Side-chain substitutions in an antibody Fv directed at 5-carboxymethyl-2-hydroxymuconate isomerase

The starting design was an antibody Fv modelled against 5-carboxymethyl-2-hydroxymuconate isomerase from Psychrosphaera, lying across two helical stretches of the target and the loops that follow them. All structures and binding effects described here were computed, and none represents a laboratory measurement.

Target sequence, possibly a single domain of the enzyme: MPHCIIEHSENFNKNIDELISSVFTGAAASELFNENDIKTRTLSYANYQVGKTKSPFIHIAAKILSGRTDEQKAKLSGSILLQMKKLDLGDYILTIEVIDIHRESHAGN

Starting design: VH: QVQLVQSGPEVKKPGTSMKISCKASGFDVKDYVIQWVRQARGQRLEWIGWIVFFPGWTNYAQKFQERVTITRDMSTSTAYMELSSLRSEDTAVYYCAAGSVDHLALEYWGQGTLVTVSS VL: DIQMTQSPSSLSASVGDRVTITCRASQSIFKHLNWYQQKPGRAPKLLIYAASKLQSGVPSRFSGSGSGTDFTLTISSLQPEDFATYYCQQDHSTPYTFGQGTKLEIK

Structure prediction before any mutation:
């Protein structure tokens, strides 16, 4: 059950639909999931700092059930990165991480 | 200066496999995604799949997922596309094409390889 | 899969004419739309990427516009070498599908 959470500086509030669609598409292109199971959402930050500046940023956390190999996880973040590189968003700091969800304690419907 | 050169035409019988090579020169292949596209006579272009040259990730159209394998050889800057269980409707010109990792539009195209499937 | 529909399927025009070709996607592809030119027996050639960005080496008489689902390729003053088939392609999500093509012929 992948959860893709897009944290971003508020200057990207006008780009939300494209951000959600691009991250969803990138996660789907990893070929690790049923597309219907991919959950994508954003969090906007008005108050933040990047080093000593207020440079625009996007940080993406792909939370997935544990048990994938390092190679599979790298394909996930790499596939998302390919989609993000196609966006014409100006200069900003982009980071992507893959986070394991503990499989044995995970619950849902 | 940038060039994609494909292997020559093939005539195949149904049920067999074919494998096309695509040799790249004049650019750093690790900055590119090699994509495969085919065109049957009188038909639109049909996307088959891609390979990110480094580190070798692939994605295939669902239609071809069970029959296609795309690979590459870093030392020769060559990509390969193999299609198995050939049918007459696989008769087409097959193209390799390259897009940079930054926008993926197909800037460079191979010359095309005609594959004819007939009994 | 995202389906791409071009209009018209063919058209006839004279040298010097302004030509407009349209492409419609079955769902939003934002600006992830490319245009290609293909002459008989030749591989396609990239003209426009990201809906409106002119590929290096392509004459400025070619332009692209649109976003979302509706896109346009314009040739401002048709030249003899522009008679070809034109294809749109979305590269928003795989499979990266193409339109059926628009054949541009000499009147």
């Amino acid at each position: 059950m992948p959860h893709c959470i897009i944290e971003h500086s508020e200057n990207f509030n006008k780009n939300i639909d494209e951000l959600i669609s691009s991250v969803f598409t990138g996660a789907a292109a990893s070929e690790l999931f049923n597309e219907n199971d991919i959950k994508t959402r954003t969090l906007s930050y008005a108050n933040y700092q990047v080093g000593k500046t207020k440079s625009p940023f996007i940080h993406i956390a792909a939370k997935i059930l544990s048990g994938r190999t390092d190679e599979q996880k790298a394909k996930l973040s790499g596939s998302i990165l390919l989609q993000m590189k196609k966006l014409d968003l100006g200069d900003y700091i982009l980071t992507i991480e893959v986070i394991d969800i503990h499989r044995e304690s995970h619950a849902g419907n | 200066q940038v060039q994609l050169v494909q292997s020559g035409p093939e005539v195949k019988k149904p049920g067999t496999s074919m494998k096309i090579s695509c040799k790249a020169s004049g650019f750093d292949v690790k900055d590119y995604v090699i994509q495969w596209v085919r065109q049957a006579r009188g038909q639109r272009l049909e996307w088959i799949g891609w390979i990110v040259f480094f580190p070798g990730w692939t994605n295939y159209a669902q239609k071809f997922q069970e029959r296609v394998t795309i690979t590459r050889d870093m030392s020769t800057s060559t990509a390969y596309m193999e299609l198995s269980s050939l049918r007459s409707e696989d008769t087409a010109v097959y193209y390799c094409a390259a897009g940079s990792v930054d926008h993926l539009a197909l800037e460079y195209w191979g010359q095309g390889t005609l594959v004819t499937v007939s009994s | 899969d995202i389906q791409m529909t071009q209009s018209p399927s063919s058209l006839s025009a004279s040298v010097g004419d302004r030509v407009t070709i349209t492409c419609r996607a079955s769902q939003s592809i934002f600006k992830h739309l490319n245009w290609y030119q293909q002459k008989p027996g030749r591989a396609p050639k990239l003209l426009i990427y990201a809906a409106s960005k002119l590929q290096s080496g392509v004459p400025s008489r070619f332009s692209g516009s649109g976003s979302g689902t509706d896109f346009t390729l314009t040739i401002s003053s048709l030249q003899p070498e522009d008679f070809a088939t034109y294809y749109c392609q979305q590269d928003h999500s795989t499979p990266y599908t193409f339109g059926q093509g628009t054949k541009l012929e000499i009147k």

Binder residues carry the prefix H: or L: for the heavy or light chain, and target residues carry none. Numbering is sequential along each chain and follows no antibody scheme.

On the heavy chain, CDR-H2 and the adjoining framework reached Ala74, Lys75 and Gly78 in one helical stretch, along with Ala29 and the loop residue Glu31. In CDR-H3, H:Val101 rested on Leu82 and H:Leu104 on Lys86. The light chain covered the other helix from Asp17 to Thr25 and also reached Lys86 and Asp88, with L:His32 spanning the helices by hydrogen bonding to Glu18 while lying against Lys86. Each round made a substitution in the best design so far, the incumbent, and was judged against it.

1. With H:Thr58→Lys, predicted affinity fell steeply. The threonine, in CDR-H2, had formed a backbone hydrogen bond to Lys75, and the variant could not be placed reliably on the target. Lysine retains the same backbone atoms, so the lost bond is not itself an explanation. A positive charge near Lys75 or a change in loop shape may have been responsible.

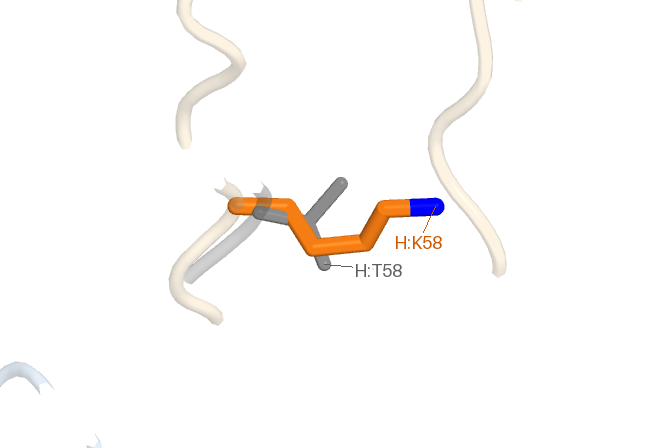
H:Thr58→Lys, with the old side chain in gray and the new in orange; target residues, blue in the close-ups, are too distant to appear here. Throughout, dashed lines are the polar contacts of just the one model drawn; some don't hold up in repeat predictions, and the text doesn't count them.

2. L:Phe30→Asn was predicted to be severely damaging. The CDR-L1 phenylalanine had lain against Asp17, Glu18 and Ser21, and with asparagine no dependable binding geometry emerged. Although those residues are polar, their carbon atoms offer a surface for a flat ring, which a small amide probably could not cover.

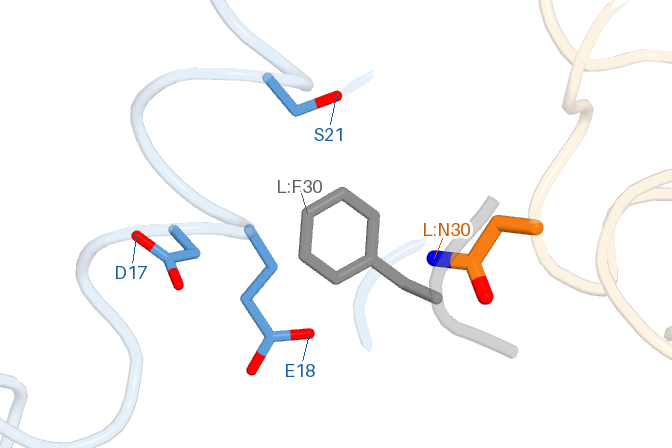
L:Phe30→Asn beside Asp17, Glu18 and Ser21 of the target.

3. The L:Ser93→Lys variant was predicted to bind far more weakly. The serine, in CDR-L3, had sat against Thr25, whereas the variant's position on the target was uncertain. A long, charged side chain may have been hard to accommodate so near the helix.

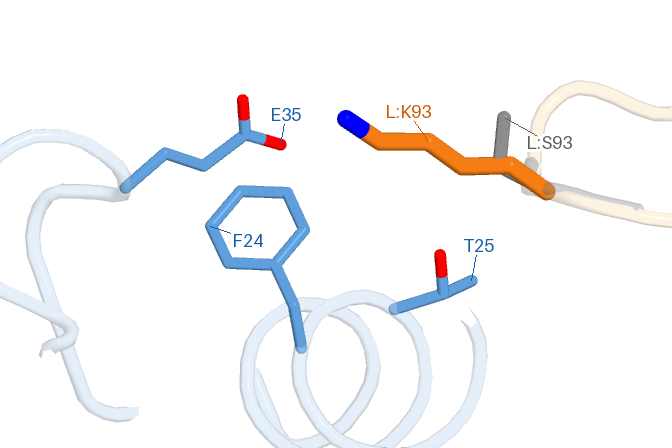
L:Ser93→Lys overlaid on the incumbent's pose, with Phe24, Thr25 and Glu35 of the target.

4. L:Phe30→Gly scored far below the incumbent in the predictions. Glycine left no side chain to cover Asp17, Glu18 and Ser21, and the complex was no longer modelled convincingly. Together with the asparagine result, this suggested that the ring supplied important packing, although glycine may also have loosened the loop.

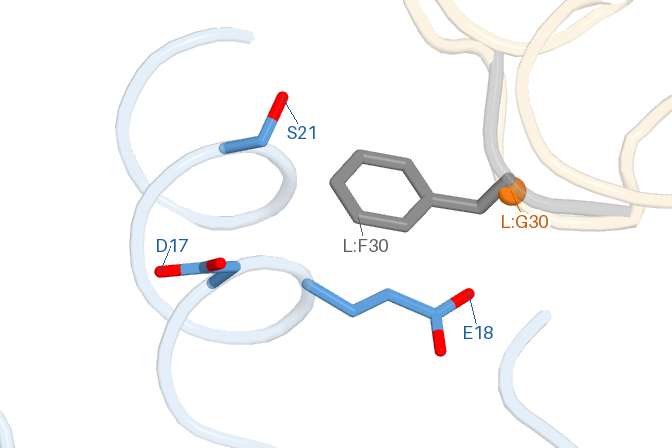
L:Phe30→Gly superimposed on the incumbent's pose, near target residues Asp17, Glu18 and Ser21.

5. H:Asn59→Val brought a large fall in predicted affinity. This CDR-H2 asparagine had hydrogen bonded to the backbone of Ala29. Valine is similar in size but has no polar group with which to replace that bond, a plausible reason why the variant had no well-defined pose.

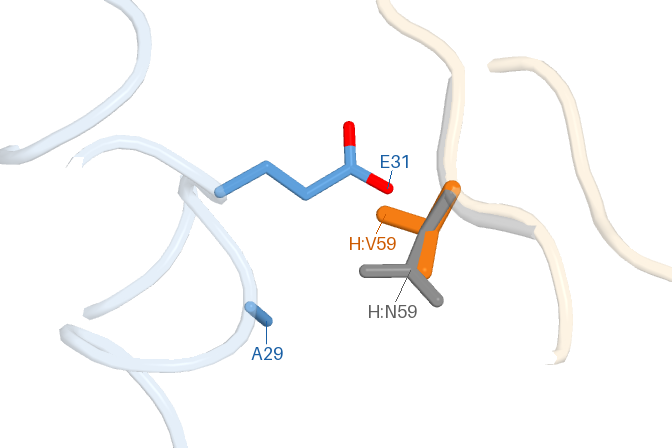
H:Asn59→Val placed on the incumbent's pose, with target residues Ala29 and Glu31.

6. After L:Phe30→Arg, the design was predicted to bind much more weakly. Arginine might in principle have paired with Asp17 or Glu18, against which the ring had rested, but no trustworthy complex was obtained. Complementary charge on a flexible chain apparently did not make up for a rigid aromatic surface.

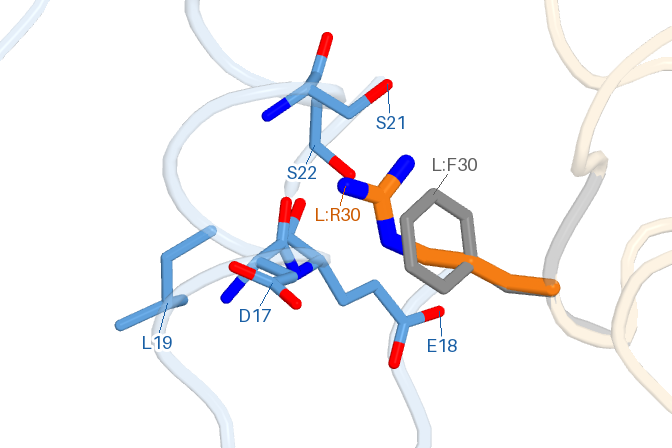
L:Phe30→Arg overlaid on the incumbent's pose, alongside Asp17, Glu18, Leu19, Ser21 and Ser22 of the target.

7. L:Ser93→Arg was predicted to be damaging, though less so than lysine had been. The serine's contact with Thr25 again gave way to an unresolved binding mode. Both replacements were long and positive, so these rounds could not separate the effects of size and charge.

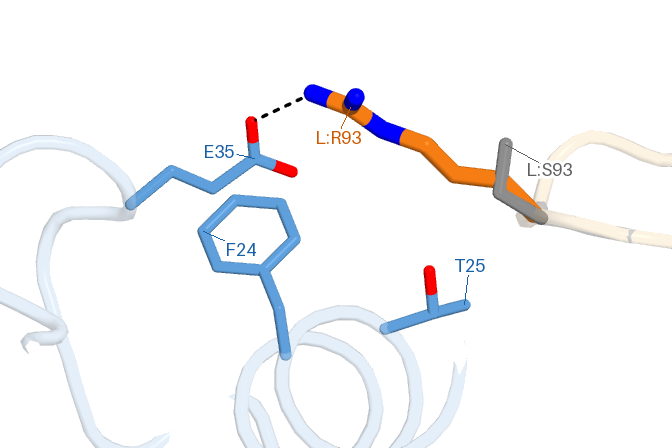
L:Ser93→Arg with Phe24, Thr25 and Glu35 of the target.

8. Predicted affinity fell sharply with L:Lys53→Glu. The CDR-L2 lysine had formed a salt bridge with Asp88, in the loop beyond Lys86, and the variant could not be positioned with any certainty. The charge reversal presumably turned an attraction into repulsion between carboxylates.

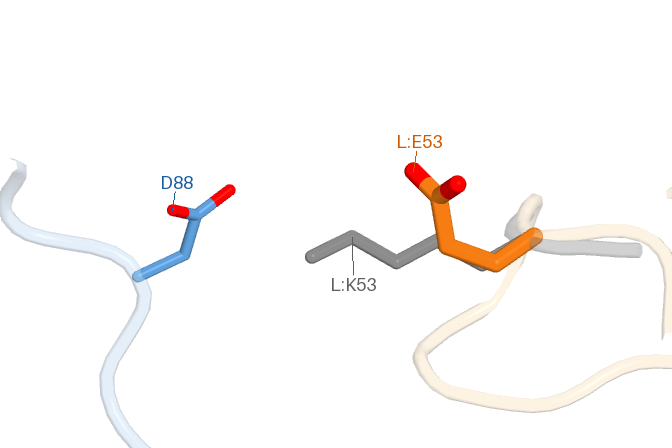
L:Lys53→Glu superimposed on the incumbent's pose, next to the target's Asp88.

9. For H:Leu104→Met, the prediction was of much weaker binding. The CDR-H3 leucine had leaned on Lys86, and the methionine variant lacked a reliable pose. Exchanging one hydrophobic residue for another is usually conservative, and the contacts did not explain so large a loss.

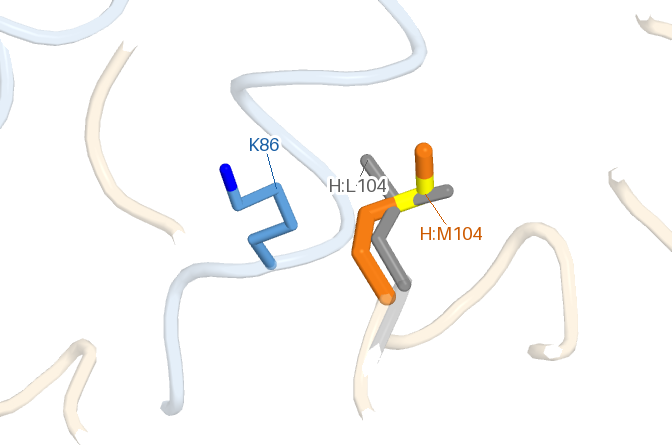
H:Leu104→Met beside the target's Lys86.

10. H:Trp57→Asp was predicted to be highly damaging. The CDR-H2 tryptophan had covered Ala74, Lys75 and Gly78, and without it the Fv found no settled placement. Alanine and glycine leave a helix surface open to a broad ring. Aspartate probably lost that packing, and any attraction to Lys75 did not compensate.

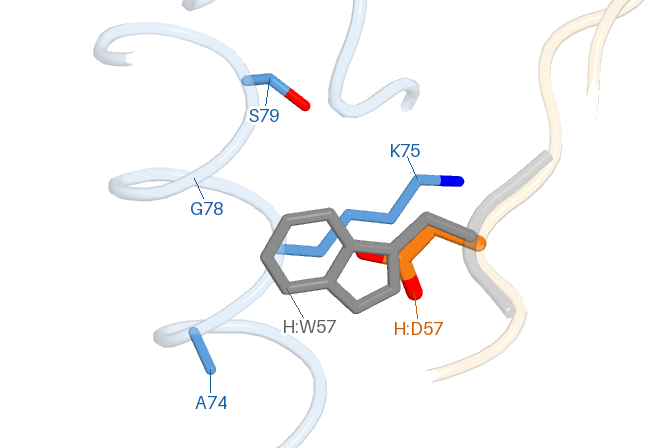
H:Trp57→Asp laid over the incumbent's pose, with Ala74, Lys75, Gly78 and Ser79 of the target.

11. With L:His92→Phe, predicted affinity rose steeply. The CDR-L3 histidine had both touched and hydrogen bonded to Ser21. Phenylalanine gave up that bond, lay against Ser21 and Ser22, and formed a backbone hydrogen bond to Gln83, thereby engaging both helical stretches. Elsewhere, the backbone bond from H:Tyr60 to Glu31 and the contact of L:Ser93 with Thr25 were lost. The larger, less polar ring seemingly fitted well enough to outweigh these losses, and the variant became the incumbent.

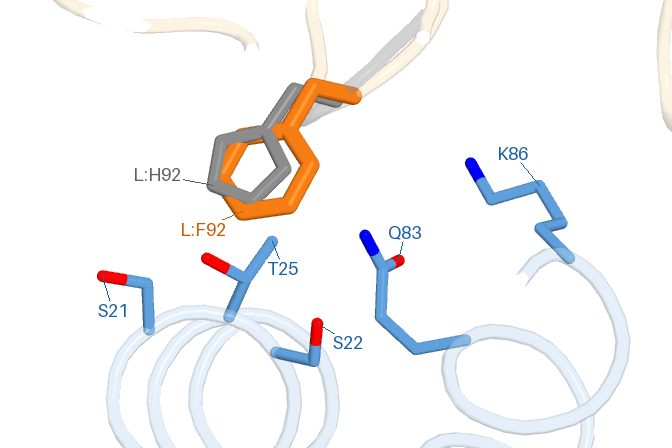
L:His92→Phe among target residues Ser21, Ser22, Thr25, Gln83 and Lys86.

12. H:Asn59→Met scored far below the new incumbent in the predictions. Methionine rested against Ala29 and Glu31, but the asparagine's hydrogen bond to the Ala29 backbone was gone. As with valine, the likely lesson was that a nonpolar side chain could not stand in for this specific polar interaction.

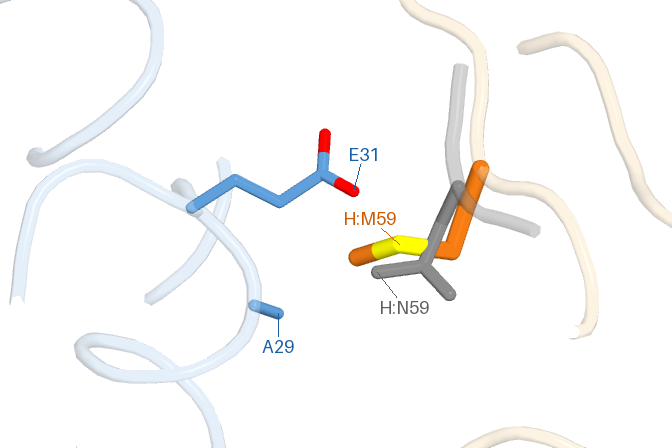
H:Asn59→Met next to Ala29 and Glu31 of the target.

13. The H:Asn59→Lys variant was predicted to bind far more weakly. No credible pose remained in which to look for the bond to Ala29. Lysine can donate hydrogen bonds, so the position appeared to require more than polarity, perhaps the short reach and geometry of the asparagine amide.

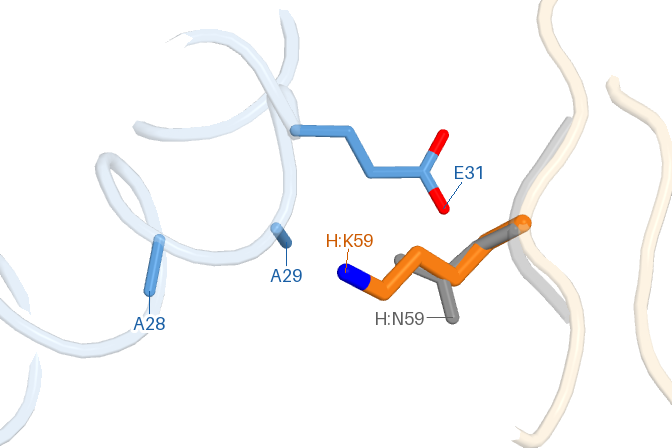
H:Asn59→Lys overlaid on the incumbent's pose, near target residues Ala28, Ala29 and Glu31.

14. H:Leu104→Gln was predicted to be advantageous. Where leucine had contacted only Lys86, glutamine kept that contact, extended to Leu82 and hydrogen bonded to its backbone. The bond from H:Tyr60 to Glu31 also returned. Methionine has a similar length and had been predicted to be damaging, albeit in the starting design, which pointed to the amide as the useful feature. The variant, which retained L:Phe92, became the incumbent.

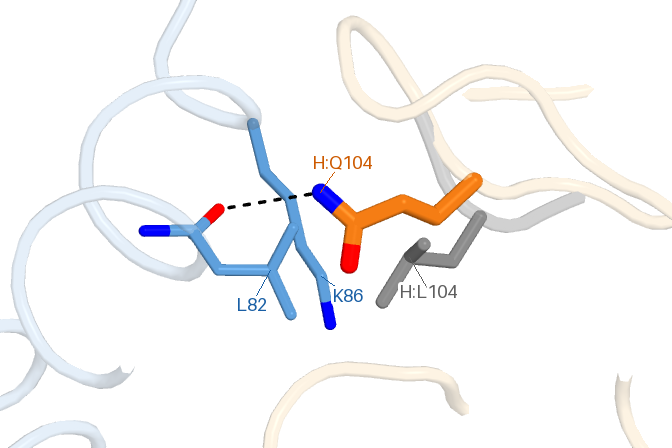
H:Leu104→Gln with the target's Leu82 and Lys86.

15. H:Asp31→Lys caused predicted affinity to fall markedly. This CDR-H1 aspartate had no persistent contact with the target, yet the variant's placement became unreliable. Direct contacts therefore offered no explanation. An altered loop conformation, or added positive charge facing a lysine-rich helix, remained only a possibility.

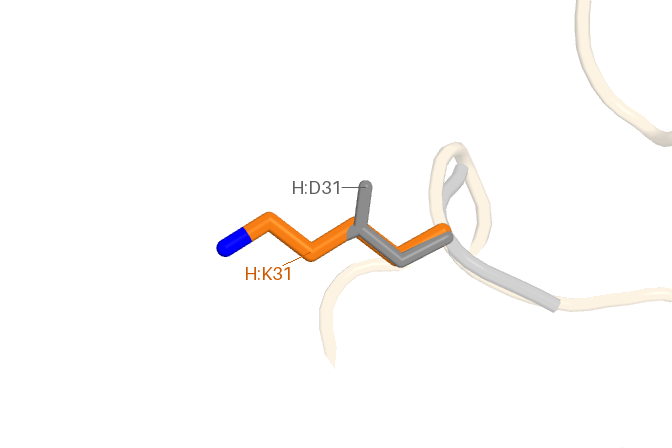
H:Asp31→Lys superimposed on the incumbent's pose, with no target residue near enough to be drawn.

16. L:Phe30→Gly, now made in the incumbent carrying L:Phe92 and H:Gln104, was again predicted to be severely damaging. Removing the ring from Asp17, Glu18 and Ser21 left the binding mode undefined, as in round 4. The gains elsewhere had apparently not relieved the dependence on this residue.

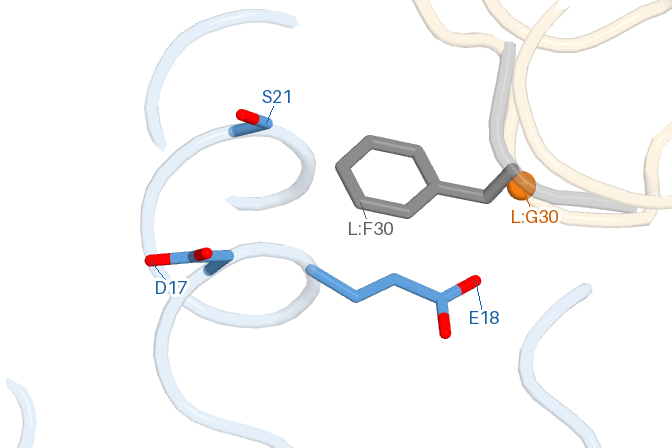
L:Phe30→Gly placed on the incumbent's pose, beside Asp17, Glu18 and Ser21 of the target.

17. L:Asp91→Asn was predicted to be tolerated, with essentially no change in affinity. Both residues at this CDR-L3 position formed a backbone hydrogen bond to Lys86, and in the variant H:Val101 additionally touched Lys85. Because the bond ran through the backbone, the negative charge was probably dispensable. With no clear gain, the incumbent kept its aspartate.

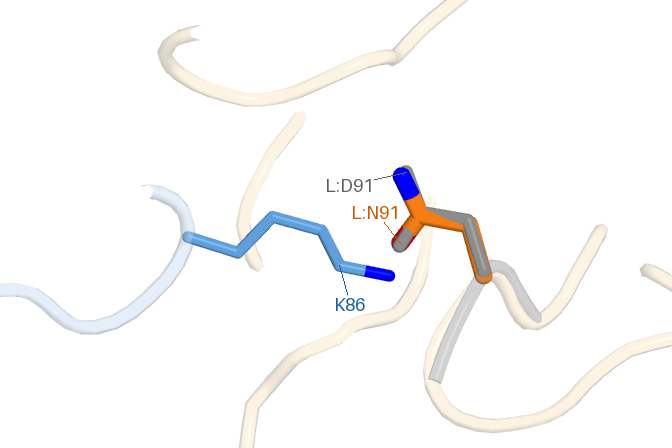
L:Asp91→Asn beside the target's Lys86.

18. With L:Ser93→Leu, the design was predicted to bind much more weakly. In the incumbent the serine only grazed Thr25, yet the leucine variant could not be located securely on the target. Since leucine is uncharged, positive charge could not account for all the losses at this position. Limited room, or a role for serine in shaping CDR-L3, would fit all three replacements.

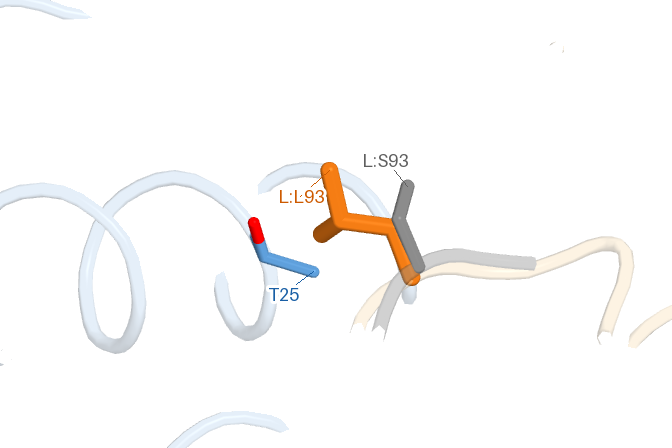
L:Ser93→Leu overlaid on the incumbent's pose, near the target's Thr25.

The best design overall was that of round 14, carrying L:His92→Phe + H:Leu104→Gln. It was predicted to bind far more tightly than the starting design, and its interface was modelled with confidence.

Final design: VH: QVQLVQSGPEVKKPGTSMKISCKASGFDVKDYVIQWVRQARGQRLEWIGWIVFFPGWTNYAQKFQERVTITRDMSTSTAYMELSSLRSEDTAVYYCAAGSVDHQALEYWGQGTLVTVSS VL: DIQMTQSPSSLSASVGDRVTITCRASQSIFKHLNWYQQKPGRAPKLLIYAASKLQSGVPSRFSGSGSGTDFTLTISSLQPEDFATYYCQQDFSTPYTFGQGTKLEIK

In this complex, H:Val33, H:Trp50, H:Val101 and H:Gln104 gathered around Leu82, and H:Asp102 formed a salt bridge with Lys85. Lys86 lay against H:Gln104 and L:His32 and hydrogen bonded to L:Tyr96 and the backbone of L:Asp91. Of these binder positions, only H:104 and L:91 were varied, so the importance of the others was suggested by the structure alone.

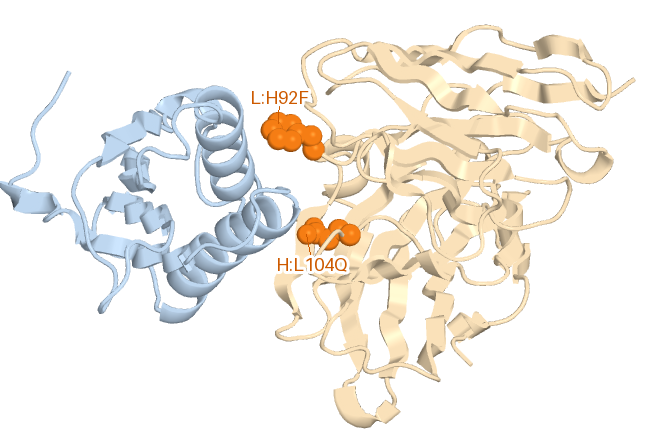
The final complex, with the target in pale blue, the binder in pale orange and the side chains that differ from the start as orange spheres.

Taken together, the predictions favored aromatic rings on the target's helical surfaces: tryptophan at H:57 over Ala74, Lys75 and Gly78, phenylalanine at L:30 over Asp17, Glu18 and Ser21, and phenylalanine at L:92 against Ser21 and Ser22. They favored amides where the target's backbone was accessible, with asparagine at H:59 for Ala29 and glutamine at H:104 for Leu82, and a positive side chain at L:53 opposite Asp88. At L:91, aspartate and asparagine served about equally. They argued against replacing the rings at H:57 and L:30 with small or charged residues, enlarging L:Ser93, putting methionine at H:59 or H:104, and reversing the charge at L:53. Every newly introduced lysine or arginine lowered predicted affinity, even beside acidic target residues, so the modelled preference was for well-fitted rings and precisely placed hydrogen bonds over added positive charge.